Side-chain substitutions in a minibinder for a RimJ/RimL acetyltransferase

The target was a protein N-acetyltransferase of the RimJ/RimL family from Bacilli, or possibly one domain of it.

Target sequence: MEIKTDRCTVRRFEKEDLDDFIQYRNDENWMQFQGFKGLTKQMYAKELLSEPSFLKGVQLAIINNTTNRLIGDIYLKRENYTFWIGYTISPFHAKQGYAYEVLVAIIAWLKQKGCIRINAGVSPENLASINLLKKLKFTFLSSDDGEHIYILDL

Starting binder sequence: SRRERLIERFLRALERMFKLSPEQVEQLRAAIRSGDPDAVIALLASAAEDSPFASVFIQMQRQMSPRRMARALARAAGLSPDEARALLRR

Predicted complex (target, then binder):
């Protein structure tokens, strides 16, 4: 499956994506608000290259259409008619509108698949992510154990 | 103290689950005492590759912040919800 935007293609991870992924995913400062980090290349490969399952949760690669290189990833996990969503853009590609562009396309794709609500967990200290979620019309739902839950009803 | 007893119960369970070395146990004890869930999860990640629980560990990382994950592991180790909250409070 592929989801295309003006500048990006969202697709399954491939072996060639791993070194670029690990570079930012194991950057402790960059990943300070997120999980799925600090693992070995073998552990990442096992998880990222295996058969995808939205029910178990899946990381998808964000590929720049011009360079054909990985610039970030999207996390999707399905629960009935709702989804949990996460995203990370590599620090080398940050602040260029990629996250917004890709998430707009992902939201549209999920809506067509029958999704009725998208959930996102975010640290209240992660102002950049909160601002992006608000721009995407997510609204605050609740606070759980120091983490804020934002939702988008479709 | 009660908190120290909880720390030792948690450490013994983690040691068995991840087959931690004595050095790793001491590092983990220090991280728990300081109330640093990021350090706790980071230390376990380095041990997780050889653990039979590696797949579960990765799925938890995908779904939870480090603090929630550390509390979930404490619950799996047999601590009550209140005990798990107290464990990392500092």

All structures and binding outcomes described here were predicted by computer, and none was measured.

1. The first step put lysine in place of the binder's Arg71, which lay against the target's Asp145 from helix 5 and formed a salt bridge with it. Predicted binding was about the same, and the starting design stayed. Lysine kept both contacts, which suggested that either positive side chain could serve.

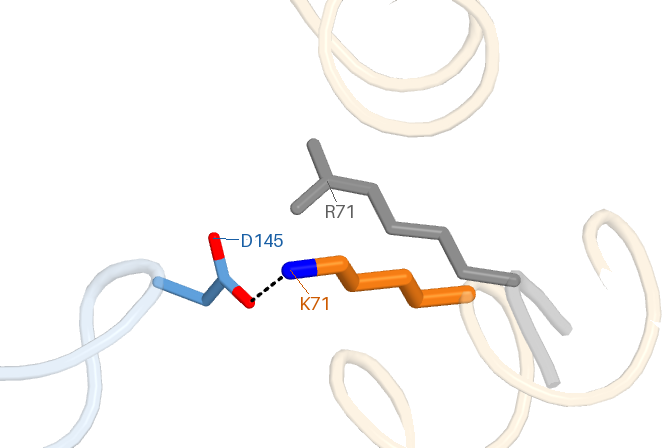
Lysine in place of Arg71 beside the target's Asp145, with the old side chain gray, the new one orange and the target's residue blue. Only one of the repeated predictions is pictured each time, with dashes for its possible hydrogen bonds; the text goes by what most predictions agree on, which may be fewer bonds.

2. Next came threonine in place of Ala48 and glutamine in place of Ile58. Ala48, in helix 3, only grazed the target's Met43, while Ile58, in helix 4, nestled against its Phe36, Leu39, Met43 and Glu47. The pair was predicted to diminish binding and was dropped. No reliable bound arrangement emerged. A polar amide probably suited that largely oily patch poorly, although the threonine may have contributed.

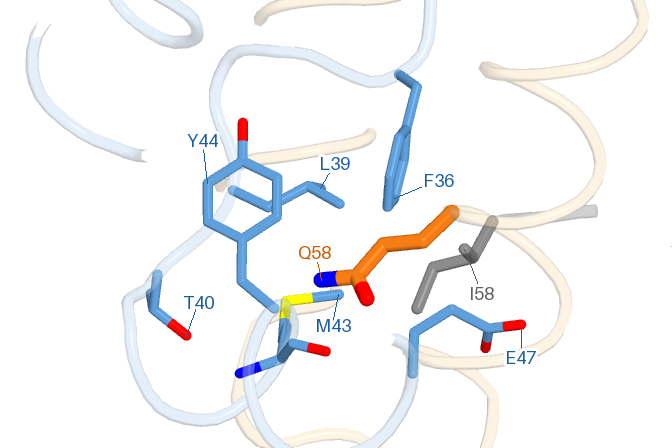
Glutamine in place of Ile58, laid onto the earlier design's pose, with the target's Phe36, Leu39, Met43 and Glu47.

3. Methionine was then tried in place of Arg71, the partner of the target's Asp145. The variant was predicted to bind about as well and was not adopted. Methionine merely brushed Asp145, so the salt bridge seemed dispensable in this design.

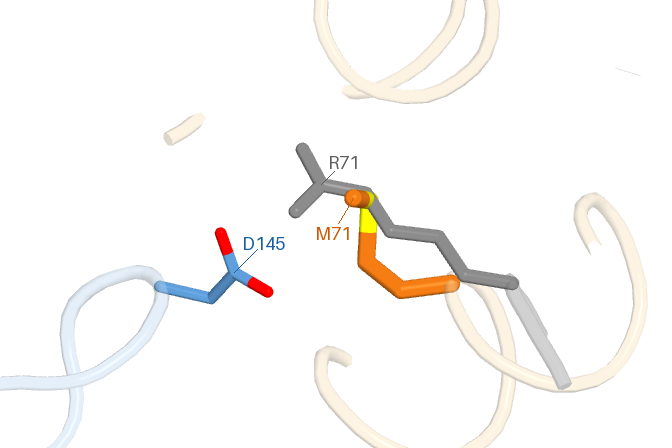
Methionine in place of Arg71 beside the target's Asp145.

4. This step put histidine in place of the binder's Gln59, a helix 4 residue hydrogen-bonded to the target's Glu47. The design was predicted to bind worse and was discarded. It could not be placed confidently on the target. Perhaps the rigid ring fitted poorly where a flexible side chain had been.

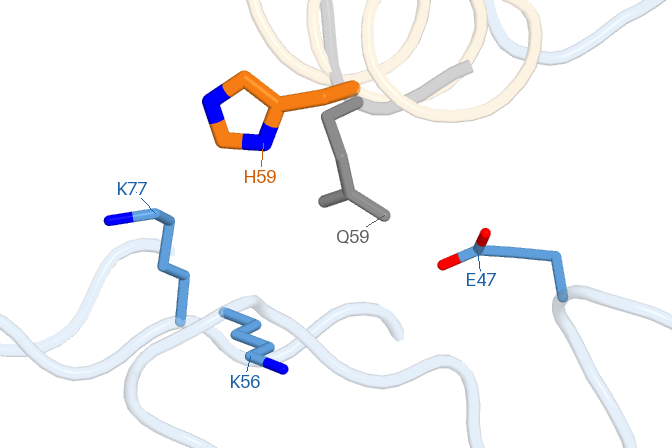
Histidine in place of the binder's Gln59, near the target's Glu47, Lys56 and Lys77.

5. Helix 4 next received methionine in place of Gln61 and lysine in place of Arg62. Gln61 rested on the target's Phe36 and hydrogen-bonded to the backbone of Phe36 and Lys37. Arg62 touched the target's Phe36 and Tyr75, paired with its Glu47, and hydrogen-bonded to its Gln59 and Gly57 backbone. Predicted binding hardly moved, and neither substitution was kept. Methionine retained the backbone bond to Phe36 and lay against the target's Gly35, Phe36 and Leu39. Lysine preserved the salt bridge and aromatic contacts but lost arginine's two hydrogen bonds. New packing may have offset the losses.

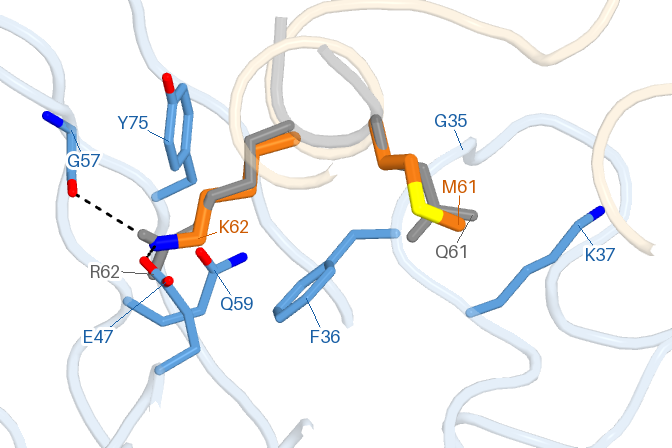
Methionine in place of Gln61 and lysine in place of Arg62, with the target's Gly35, Phe36, Lys37, Glu47 and Tyr75.

6. Leucine went in place of Ile32, a helix 2 residue with no lasting target contact. Predicted binding was essentially unchanged, and isoleucine stayed. Leucine did not engage the target either, as seemed natural for a conservative swap away from the interface.

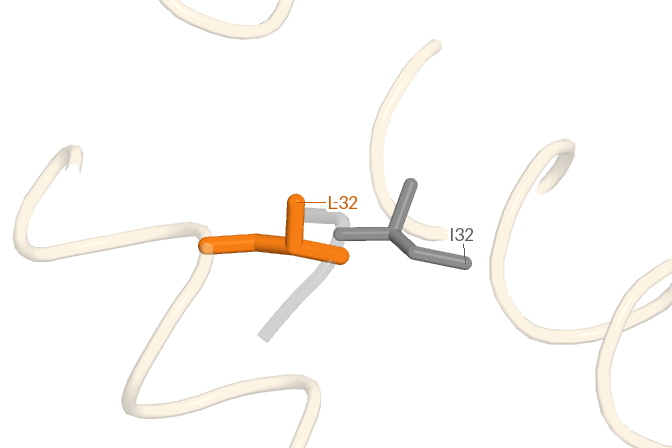
Leucine in place of Ile32, with no target residue near enough to draw.

7. Two helix 4 substitutions followed: tyrosine in place of Ala54, which had no steady partner, and glutamate in place of Gln59, which bonded to the target's Glu47. The design was predicted to bind much as before and was set aside. Tyrosine reached the target's Met43 and Lys46, while glutamate lost the bond and only skimmed the target's Lys56. The binder's Ile58 also lost touch with Phe36 and Met43, so gains and losses may have cancelled.

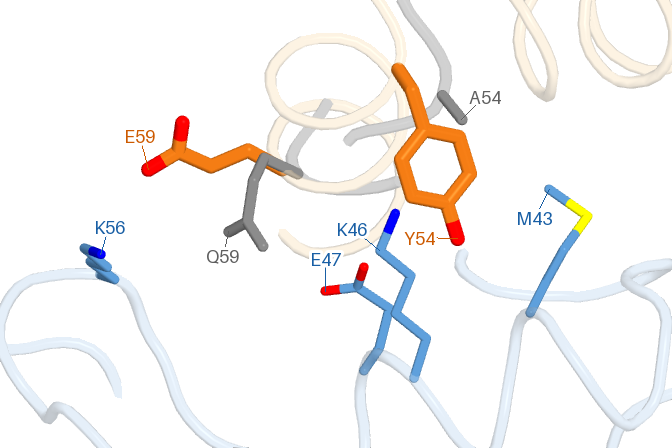
Tyrosine in place of Ala54 and glutamate in place of Gln59, with the target's Met43, Lys46, Glu47 and Lys56.

8. The next step put glycine in place of Ile58, on the target's patch around Phe36 and Leu39, and lysine in place of Arg67, a helix 5 residue then without a stable contact. The combination was predicted to diminish binding and was rejected. No trustworthy pose was found. Glycine removes side-chain packing and tends to loosen helices, making it the likelier cause, though it was not tested alone.

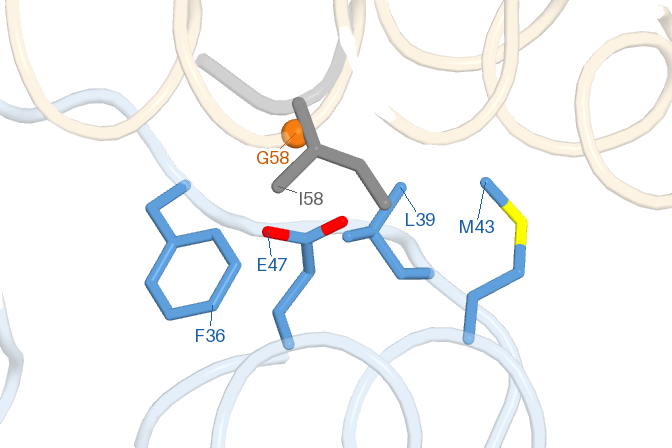
Glycine in place of Ile58, with the target's Phe36, Leu39, Met43 and Glu47.

9. Leucine was tried in place of Ala54, which made no regular target contact. Predicted binding stayed level, and alanine remained. Leucine reached the target's Met43, but the binder's Ile58 lost that same contact and its Gln59 lost the bond to Glu47. Like tyrosine, leucine here seemed only to trade one contact for another.

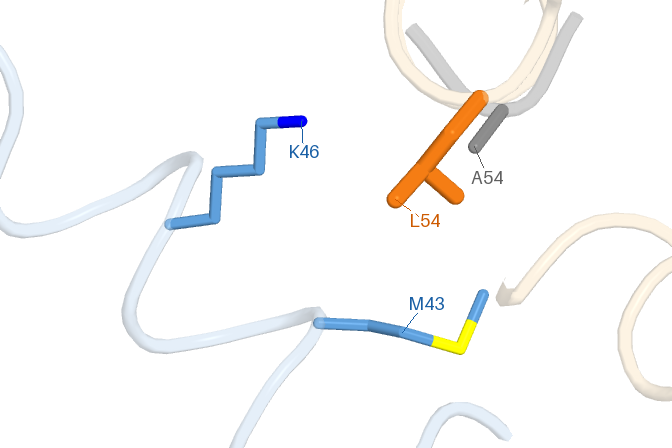
Leucine in place of Ala54, near the target's Met43 and Lys46.

10. Valine then went in place of Ile58, which touched the target's Phe36, Leu39, Met43 and Glu47. This design was predicted to bind about equally well and was not taken forward. Valine held all those contacts except Met43, so a smaller branched hydrophobic side chain apparently sufficed.

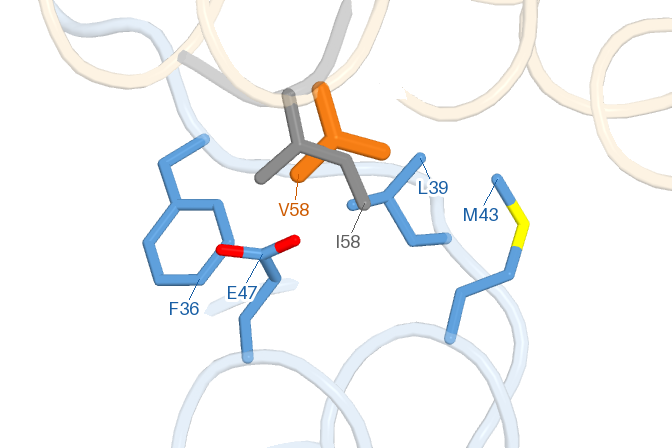
Valine in place of Ile58, with the target's Phe36, Leu39, Met43 and Glu47.

11. Glutamine was put in place of Ser46, a helix 3 residue with no persistent target contact. The substitution was predicted to boost binding, and this became the best design so far. Glutamine made no steady contact either, and the binder's Glu49 and Arg68 each lost some packing. The contacts did not explain the gain.

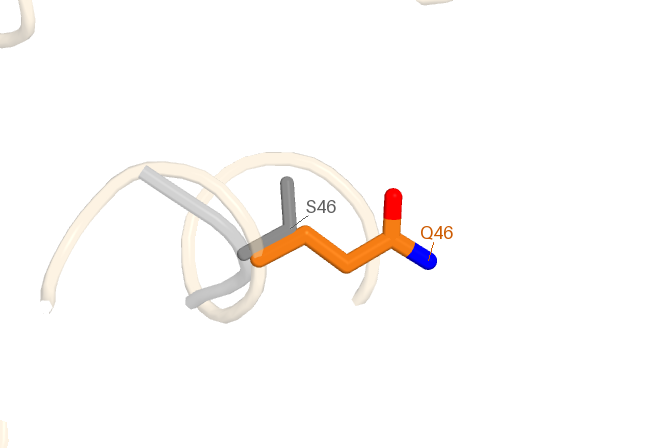
Glutamine in place of Ser46, with no target residue near enough to draw.

12. On the design carrying Gln46, asparagine went in place of Asp38, a helix 3 residue salt-bridged to the target's Lys37. The result was predicted to bind far better and was carried forward. Asparagine hydrogen-bonded to both Lys37 and the backbone of the target's Gln32. Elsewhere, the binder's Gln61 gained a bond to the target's Phe36 backbone, and Arg67 gained a salt bridge to the target's Glu125. Unlike aspartate, an amide can donate a hydrogen bond to a backbone carbonyl, which may have helped seat the binder.

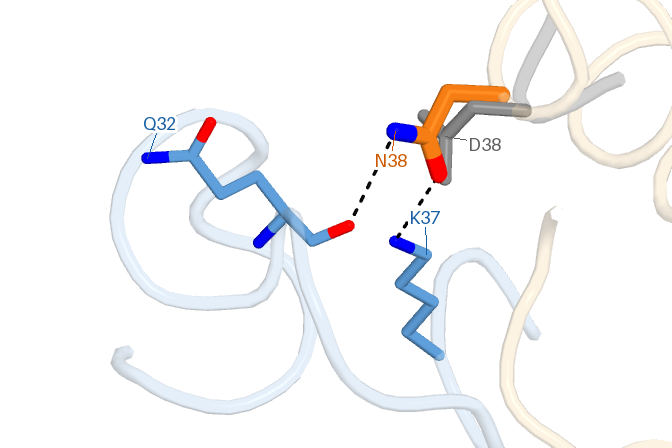
Asparagine in place of Asp38, with the target's Gln32 and Lys37.

13. Next came threonine in place of Ser65, a loop residue hydrogen-bonded to the target's Glu147, and isoleucine in place of Met69, in helix 5 and without a steady partner. The pair was predicted to boost binding, and both joined the best design so far. Threonine kept the bond, added another through its backbone, and pressed against the target's Val122 and Glu147. Isoleucine just brushed the target's Gly35. The binder's Arg68 gained a salt bridge to Glu147, though Ile58 lost contact with the target's Phe36 and Leu39. Threonine's extra methyl plausibly added packing while its hydroxyl still bonded, but neither substitution was tested separately.

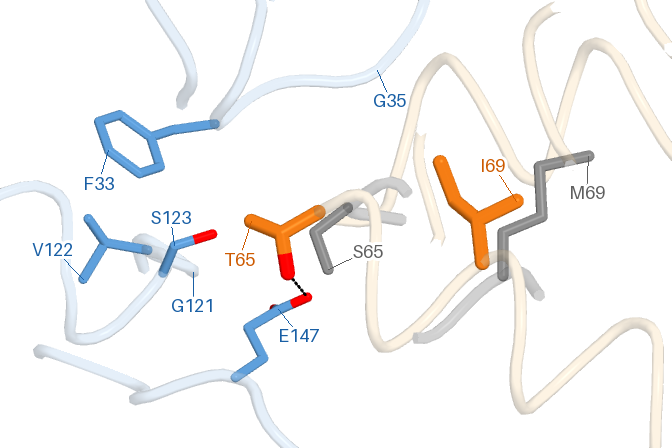
Threonine in place of Ser65 and isoleucine in place of Met69, with the target's Gly35, Val122 and Glu147.

14. Glycine then went in place of Met64, and lysine in place of Arg75. Met64, in the loop, lightly touched the target's Gly35 and Glu147, and Arg75, in helix 5, paired with its Asp145. The design was predicted to bind worse and was dropped. Glycine made a backbone bond to Gly35, but lysine had no lasting contact. The binder also lost the Thr65 backbone bond to Glu147 and the Arg67 bridge to the target's Glu125. A more flexible loop may have unsettled its neighbors.

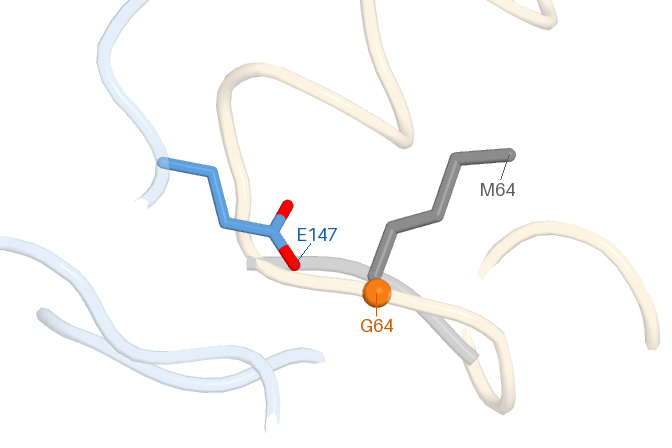
Glycine in place of Met64, near the target's Glu147.

15. Lysine in place of Arg75, the partner of the target's Asp145, was next combined with leucine in place of Arg67, which contacted the target's Glu125 and Gly146. Predicted binding was little changed, and both arginines stayed. Leucine kept only the packing on Gly146, while lysine maintained the bridge to Asp145. The Glu125 bridge thus seemed dispensable, and the tolerance of lysine pointed toward glycine as the trouble in the previous step.

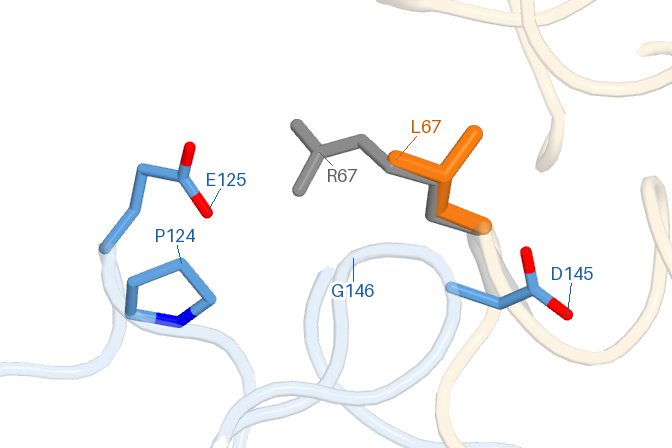
Leucine in place of Arg67, with the target's Pro124, Glu125, Asp145 and Gly146.

16. Tryptophan was put in place of Gln63, which lay against the target's Tyr75 and Lys77 from helix 4. The variant was predicted to bind far worse and was discarded. Tryptophan kept Tyr75 and reached the target's Trp84 but lost Lys77. Its bulk may have suited this partly polar spot poorly, though the contacts alone did not explain so large a fall.

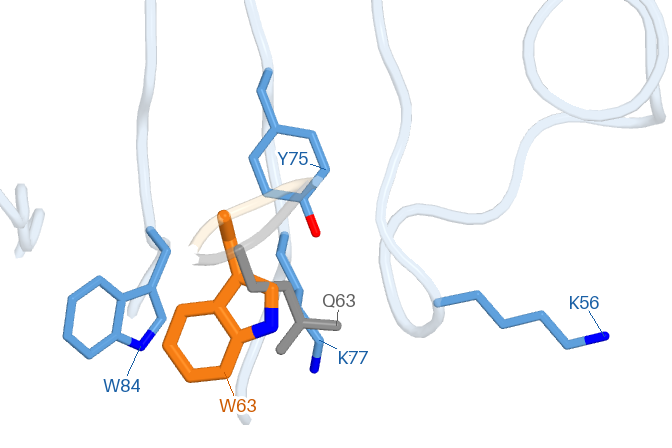
Tryptophan in place of Gln63, with the target's Lys56, Tyr75, Lys77 and Trp84.

The best design overall came from step 13. It carried Asn38, Gln46, Thr65 and Ile69, had a confidently modelled interface, and was predicted to bind far better than the start.

Final binder sequence: SRRERLIERFLRALERMFKLSPEQVEQLRAAIRSGDPNAVIALLAQAAEDSPFASVFIQMQRQMTPRRIARALARAAGLSPDEARALLRR

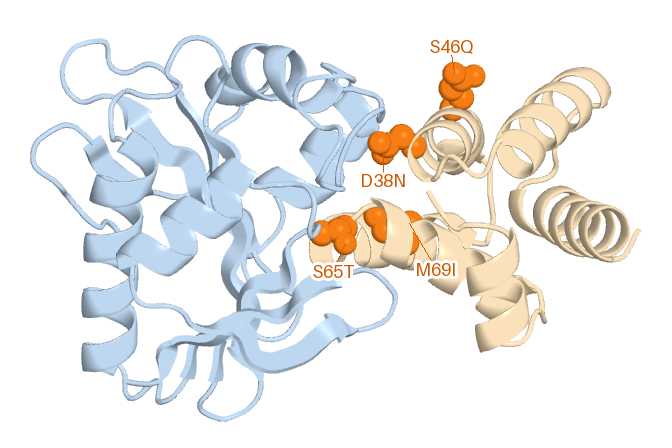
The whole final complex, with the target pale blue, the binder pale orange and the side chains that differ from the start as orange spheres.

The predictions favored an interface built around the binder's helix 4: a branched hydrophobic residue at 58, glutamine at 59 and 63, a backbone bond from 61 to the target's Phe36, and a positive side chain at 62 facing the target's Glu47. Beyond that helix, they favored a neutral amide at 38 for the target's Gln32 and Lys37, threonine at 65 against its Val122 and Glu147 together with isoleucine at 69, and, for unclear reasons, glutamine at 46. Helix 5 arginines met the target's acidic residues, although the charges at 67 and 71 each appeared expendable. The predictions disfavored histidine at 59 and especially tryptophan at 63. On the less certain evidence of paired substitutions, they also disfavored glutamine or glycine at 58 and glycine at 64.